User: The target, an excisionase family DNA-binding protein from Actinomycetes, is: MATSVDSTTRLFADAREVDLARDVLGTLTGPAGYLSVGRDDVAPHPVPPEVGRLIQQVLEAIASGSTITVSAVPSEVTTSTAAAMLGISRPTLMKMVKDGTLPAHKVGTHTRLRTGDVHAALRARRERERAAFAALLKLEGDDDE
The starting minibinder is: QSEYIKINEDGVETEIEIDDTDEKLEIHTYIFLKNFVLIIEVEVPAENKSNFDLEKFIEIVVELGVELAKSLSQ

Predicted structure:
Amino acid sequence: MATSVDSTTRLFADAREVDLARDVLGTLTGPAGYLSVGRDDVAPHPVPPEVGRLIQQVLEAIASGSTITVSAVPSEVTTSTAAAMLGISRPTLMKMVKDGTLPAHKVGTHTRLRTGDVHAALRARRERERAAFAALLKLEGDDDE
Amino acid sequence: QSEYIKINEDGVETEIEIDDTDEKLEIHTYIFLKNFVLIIEVEVPAENKSNFDLEKFIEIVVELGVELAKSLSQ
Repeated sequence: MATSVDSTTRLFADAREVDLARDVLGTLTGPAGYLSVGRDDVAPHPVPPEVGRLIQQVLEAIASGSTITVSAVPSEVTTSTAAAMLGISRPTLMKMVKDGTLPAHKVGTHTRLRTGDVHAALRARRERERAAFAALLKLEGDDDE
Repeated sequence: QSEYIKINEDGVETEIEIDDTDEKLEIHTYIFLKNFVLIIEVEVPAENKSNFDLEKFIEIVVELGVELAKSLSQ
């Protein structure tokens, strides 16, 4: 079973969900489209129209028949969250912090990381893996000649 | 095939990784806001690629980031 980050929401857009997204878009069509929000036993109230329009844009992507996952991650994250984002163990993450591979800072006794730095580390690793694979394919091609 | 796009619109940074394979098109979007990073991951099955407008999607997520930044910054 895959482990997801706390604020991760996966929206699988099958045929029925595509139709539902299109129905919601139909309701939101026009300048007065809005969504309502609620909290703590307070009656729901409309979100600002600009937020409603942003959600409409996400729904338009879903209506294209795609699977979409939307997550909101704090700009600073715990070591546990950072490790989950990178798909590595927390001890491995702490090793990367210690050797300077992954920037981090302290808040009290706790190590915190900026989400942008964690993402940059993930992208750099993916780039190295792609480069290594491409280099392997090039060596195999040379051998064939 | 992998592509990496970095867009800054109205001070809002959006990074988009596009990974196009025979099985699917994967798009990983990161919208950097003041207190949050909004992560939008899209998987388009190979059979639906012709129906997916990548340029429109990029416009949508960039505009989303800009509009959210306005609302959150007050």
Where do they meet?

Advisor: The binder's fourth strand pairs with the target strand around Thr67 to Val73. Its other strands face the target helix bearing His119, Arg123, Arg126 and Arg130, while its second helix lies against target Arg53, Leu54 and Gln57. All structures and binding effects here are computed, not measured.

User: What happens with glutamine in place of Glu15, leucine in place of Val42 and tryptophan in place of Ser71 in the binder?

Advisor: The mutant is predicted to be tolerated, and the starting design remains the incumbent. Gln15 loses the hydrogen bond to target His119, but binder Glu17 picks it up. Leu42 only grazes target Ile68, where valine rested, while Trp71 settles against target Val51. Gains and losses may cancel.

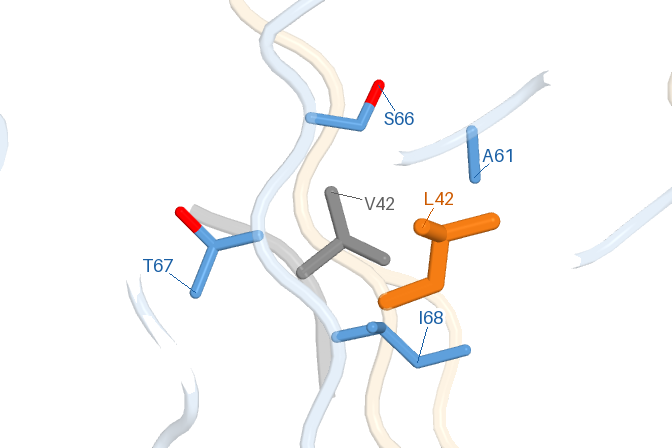
Leucine in place of Val42 near target Ala61, Ser66, Thr67 and Ile68, with the old side chain gray, the new one orange and target residues blue. Each close-up shows one of several predicted models, with close polar atoms joined by dashes; the text goes by what most predictions agree on, which may be fewer bonds.

User: And glutamine in place of Glu41, isoleucine in place of Val42, serine in place of Asn48 and serine in place of Leu64?

Advisor: Predicted binding is about the same, so none is kept. Gln41 retains the backbone pairing with target Thr69, and Ile42 still meets target Ile68. Ser48 bonds to the target backbone at Ser64 instead of Gly65. The binder's new Ser64 gives up leucine's hydrophobic contact with target Leu54, at no evident net cost.

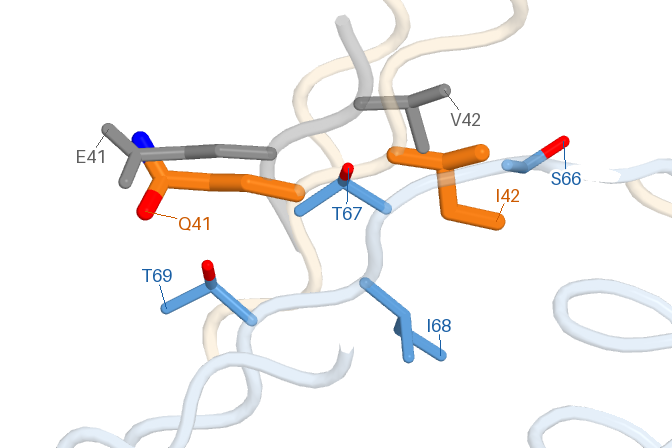
Glutamine in place of Glu41 and isoleucine in place of Val42, beside target Ser66 to Thr69.

User: What about tyrosine in place of each of Phe36, Val37 and Phe57, with glutamine in place of Glu43?

Advisor: This is a far poorer predicted binder, and the incumbent stays. The complex cannot be placed reliably, so the new contacts are unknown. In the incumbent, Phe36, Val37 and Glu43 make backbone bonds to target Ser75, Val73 and Thr67, and Val37 nestles against target Thr115. Tyrosine might be too bulky there, but no substitution can be singled out.

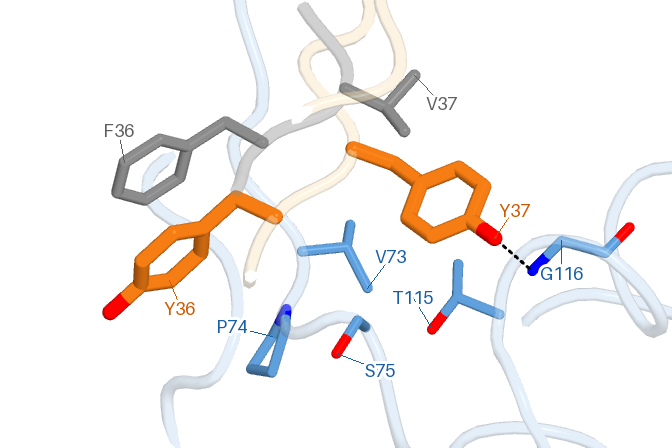
Tyrosine in place of Val37 and of Phe36, with target Val73, Pro74, Ser75, Thr115 and Gly116.

User: How does arginine in place of His28 fare alone?

Advisor: It is predicted to be harmless, without displacing the incumbent. On the third strand, histidine hardly reaches target Arg126, whereas arginine lies against it. Repulsion between like charges may offset the added contact. Binder Glu17 also gains a salt bridge to target Arg123, while Glu15 loses its bond to target His119.

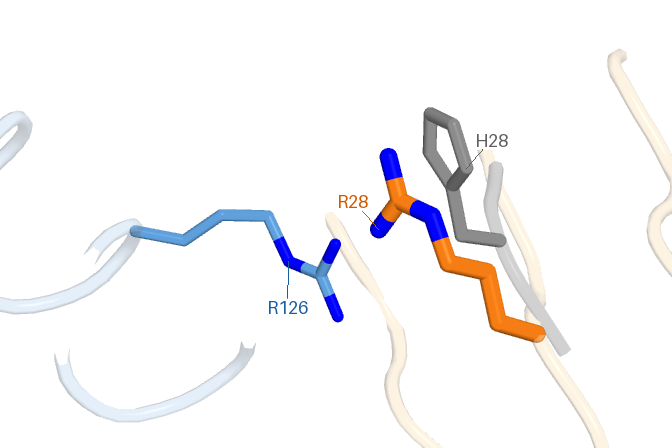
Arginine in place of His28, beside target Arg126.

User: Suppose we put threonine in place of Tyr30, asparagine in place of Pro45, tyrosine in place of Ile60 and isoleucine in place of Glu67?

Advisor: The set is predicted to be tolerated, leaving the incumbent unchanged. Tyr60 spreads across target Arg53, Leu54 and Gln57, broadening isoleucine's contact. However, the short Thr30 largely leaves target His119, and Ile67 loses target Leu54. Asn45, like proline, only skims target Gly65. This looks like an even exchange of surface.

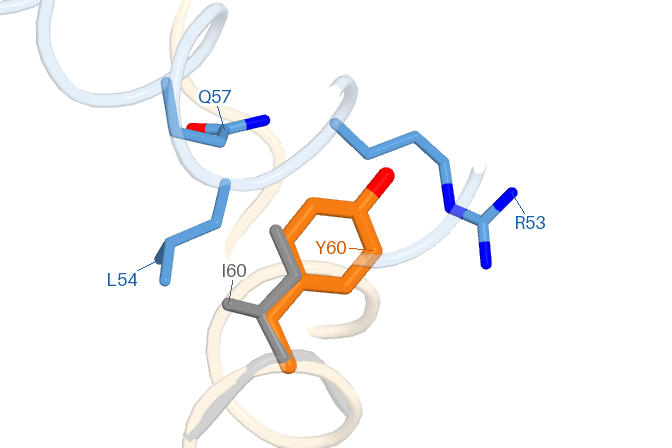
Tyrosine in place of Ile60 near target Arg53, Leu54 and Gln57, with the old binder overlaid on the new pose.

User: What of aspartate in place of Asn35 and threonine in place of Val44?

Advisor: Predicted binding is stronger, and this mutant becomes the incumbent. Asp35, in a loop, preserves the bonds to target Ser75. Thr44, on the fourth strand, is valine's size but carries a hydroxyl, and it hydrogen-bonds to target Ser66, which valine only brushed. That may outweigh binder Asn48 losing its bond to target Gly65, though neither substitution is tested alone.

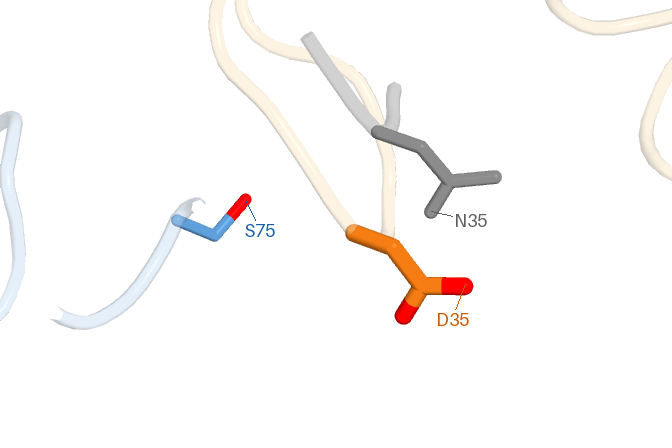
Aspartate in place of Asn35, beside target Ser75.

User: And aspartate in place of Glu15 with asparagine in place of Glu41?

Advisor: Predicted binding is essentially unchanged, so the incumbent holds. The shorter Asp15 loses its hydrogen bond to target His119 and salt bridge to target Arg123, perhaps offset by a new bridge from binder Asp19 to target Arg130. Asn41 still pairs with target Thr69, since that bond uses the backbone.

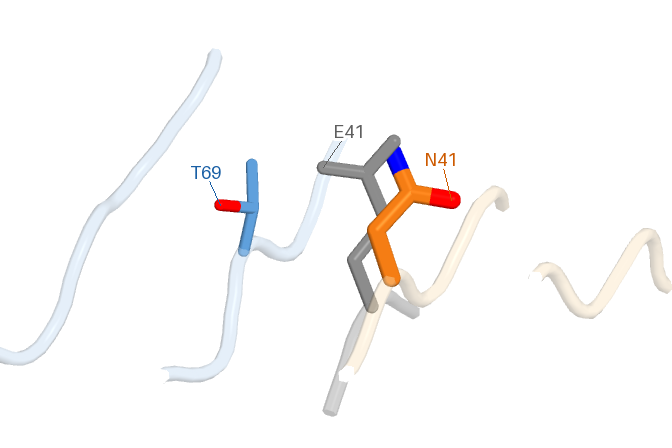
Asparagine in place of Glu41, beside target Thr69.

User: What does serine in place of Val42 do?

Advisor: It is predicted to be advantageous and is carried forward. Local contacts do not explain why: in this complex, both valine and serine only graze target Thr67 and Ile68. Elsewhere, binder Asp19 and Glu67 gain salt bridges to target Arg130 and Arg53, while Asn48 leaves target Ser64. The smaller side chain may let the binder settle differently.

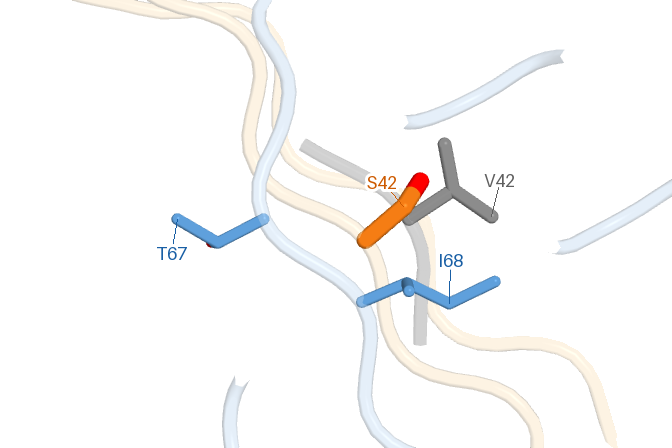
Serine in place of Val42, near target Thr67 and Ile68.

User: How about serine in place of Ile39 and leucine in place of Ile60?

Advisor: The pair is predicted to be harmful and is dropped. Ser39 keeps the backbone pairing with target Ser71 but loses isoleucine's contact with target Val73. Leu60 lies closer against target Gln56, Gln57 and Glu60, yet binder Lys56 loses its salt bridge to that glutamate and Phe57 leaves target Gln57. The cost could arise on either the strand or the helix.

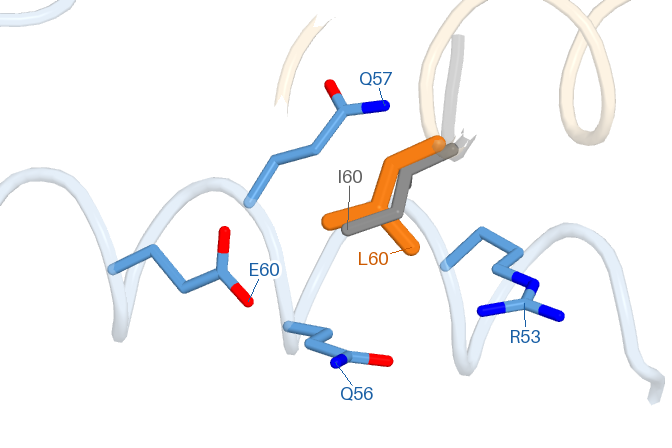
Leucine in place of Ile60, with target Arg53, Gln56, Gln57 and Glu60.

User: What follows from glutamate in place of Ser2, alanine in place of Glu15, aspartate in place of Phe36 and proline in place of Glu63?

Advisor: Predicted binding is much weaker, and the incumbent stays. No dependable arrangement emerges, so explanations are tentative. Ser2 had little contact, but the other substitutions remove Glu15's salt bridge to target Arg123, Phe36's ring from target Ala72 and Glu63's bridge to target Arg53. Proline may also disrupt the binder's second helix.

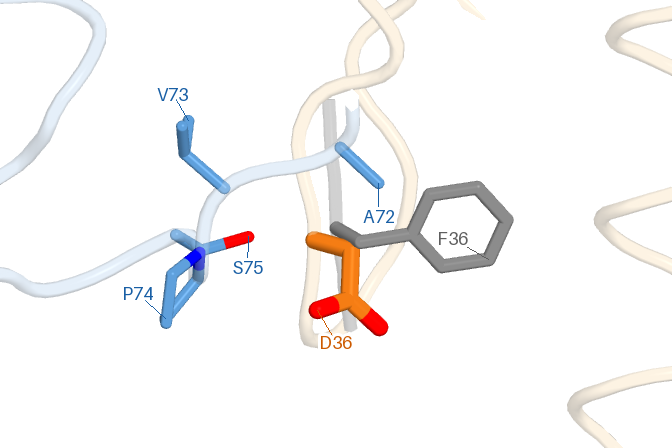
Aspartate in place of Phe36, with target Ala72 to Ser75.

User: And leucine in place of Glu41, histidine in place of Lys56, leucine in place of Val61 and tryptophan in place of Glu63?

Advisor: This is a poorer predicted binder, so none is adopted. Leu41 maintains the pairing with target Thr69, and Leu61 finds no lasting partner. His56 loses the salt bridge to target Glu60, and Trp63 trades the bridge to target Arg53 for contact with target Glu50. Binder Glu17 and Asp19 lose their bridges too, so reduced charge pairing is a plausible cause.

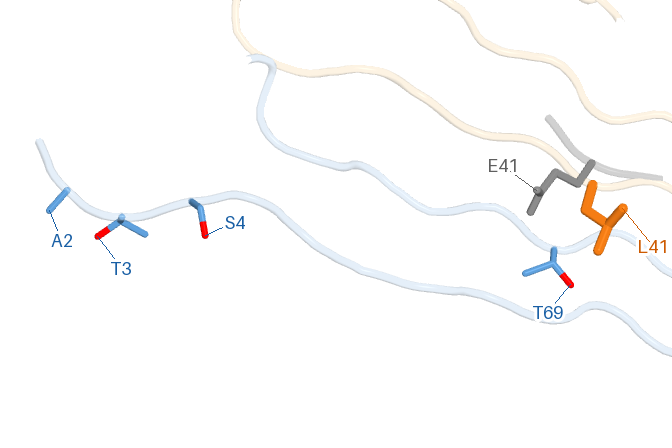
Leucine in place of Glu41, with target Ala2, Thr3, Ser4 and Thr69.

User: What about arginine in place of His28, tyrosine in place of Phe32 and serine in place of Ile39?

Advisor: Together they are predicted to be helpful, giving a new incumbent. Tyr32, on the third strand, keeps the ring against target Gly116 and adds a hydrogen bond to target His119. Arg28 again lies along target Arg126, and Ser39 again sheds contact with target Val73. Arg28 was neutral alone and Ser39 appeared in a poorer mutant, so tyrosine's hydroxyl is a plausible, unproven contributor.

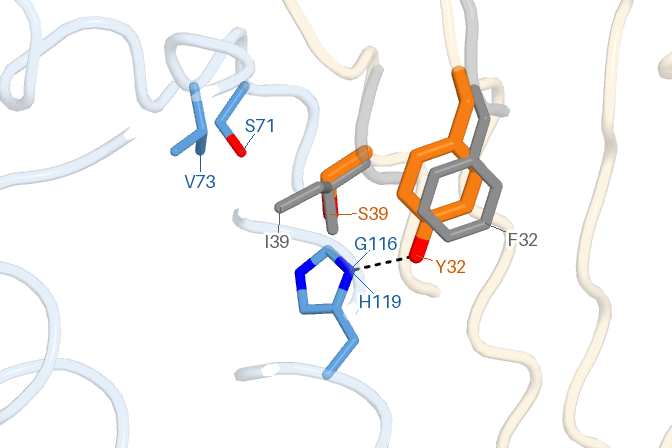
Serine in place of Ile39 and tyrosine in place of Phe32, with target Ser71, Val73, Gly116 and His119.

User: How do valine in place of Tyr4 and valine in place of Ile40 compare?

Advisor: They are predicted to be severely damaging, and the incumbent stands. On the first strand, Val4 scarcely reaches target Arg123, against which tyrosine lay. Val40 still touches target Ile68, but the binder's second helix loses contacts with target Glu50 and Arg53. Losing the aromatic ring may matter, as may shrinking position 40.

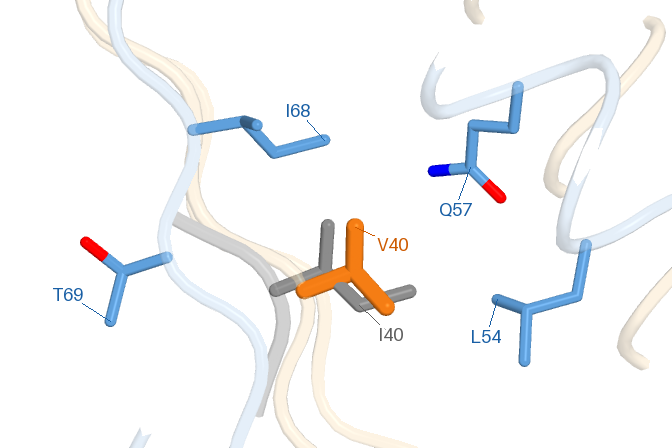
Valine in place of Ile40, with target Leu54, Gln57, Ile68 and Thr69.

User: And valine in place of Tyr4, tyrosine in place of both Glu15 and Arg28, and asparagine in place of Glu43?

Advisor: Predicted binding is far weaker, so these are discarded. Val4 has no stable contact. Tyr15 touches and hydrogen-bonds to target Arg123 but forfeits the salt bridge. Tyr28 rests on target Arg126, and Asn43 keeps the pairing with target Thr67. Binder Leu33 and Ile40 lose target Ser75 and Ile68. Suspicion falls again on Val4, without isolating it.

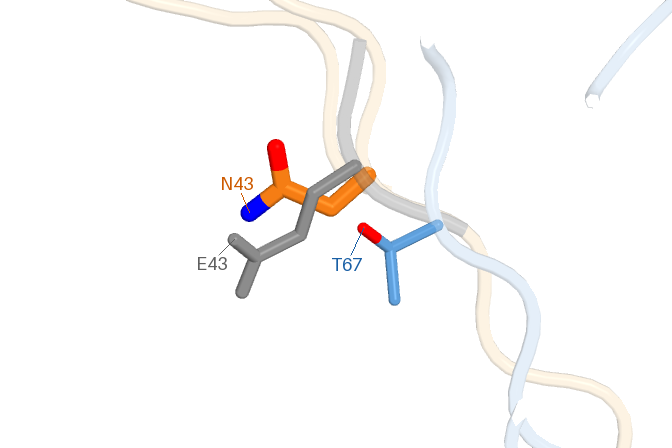
Asparagine in place of Glu43, beside target Thr67.

User: What about histidine in place of Tyr4, glutamate in place of Asp19, tyrosine in place of Arg28 and isoleucine in place of Glu67?

Advisor: The result is a much poorer predicted binder, and the incumbent remains. His4, Glu19 and Tyr28 still engage target Arg123, Arg130 and Arg126 respectively, so their contacts explain little. Ile67 loses the salt bridge to target Arg53, and its helix neighbors lose contacts too. That may contribute, although Ile67 appeared in a tolerated mutant before that bridge existed.

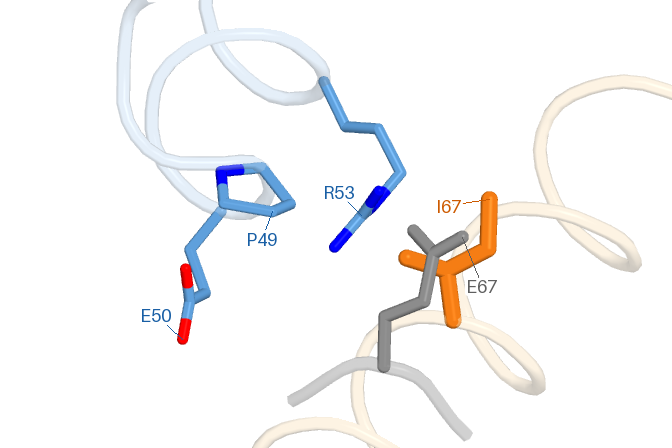
Isoleucine in place of Glu67, with target Pro49, Glu50 and Arg53.

User: And asparagine in place of Lys56, tyrosine in place of Phe57, leucine in place of Ile60 and phenylalanine in place of Ser71?

Advisor: This mutant is a better predicted binder and becomes the incumbent. All four sit on the second helix. Tyr57 moves from target Gln57 to Ile62, Leu60 reaches target Val58, and Phe71 exchanges a hydrogen bond to target Glu50 for contact with target Pro48. Asn56 just brushes target Ala61. The helix appears to shift onto more hydrophobic surface. Tyr57 and Leu60 each appeared in poorer mutants, so the credit belongs to the combination.

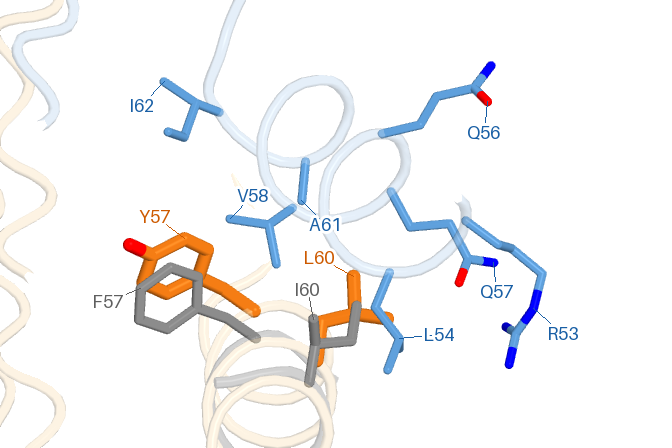
Leucine in place of Ile60 and tyrosine in place of Phe57, with target residues including Gln57, Val58 and Ile62.

User: Which design is best overall?

Advisor: That last incumbent, a far better predicted binder than the start, with a confidently modelled interface: QSEYIKINEDGVETEIEIDDTDEKLEIRTYIYLKDFVLSIESETPAENKSNFDLENYIELVVELGVELAKFLSQ

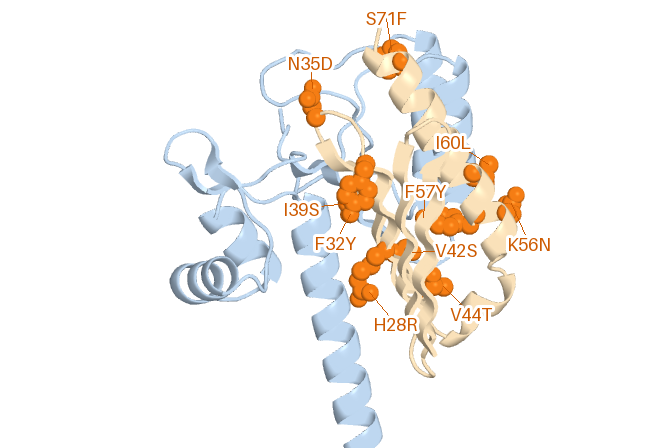
The whole final complex, with the target pale blue, the binder pale orange and side chains that differ from the start as orange spheres.

User: What does this target want from a binder?

Advisor: The predictions favor a strand paired along target Thr67 to Ser75 through binder positions 35 to 43. Side chains can vary at 41, a small serine is favored at 42, and threonine at 44 offers a hydrogen bond to target Ser66.

Against the target's arginine-rich helix, they favor acids at binder 15, 17 and 19 and aromatic rings at 4, 30 and 32, with the hydroxyl of Tyr32 reaching target His119. Along the binder's second helix, they favor hydrophobic or aromatic side chains at 57, 60, 61, 64, 68 and 71, covering target Pro48, Val51, Leu54, Ile55, Val58 and Ile62.

They argue against replacing binder Tyr4 or Phe36, shrinking Ile40, adding bulk at Val37, or putting proline or tryptophan in place of Glu63. Each warning comes from combined substitutions, so individual blame remains uncertain.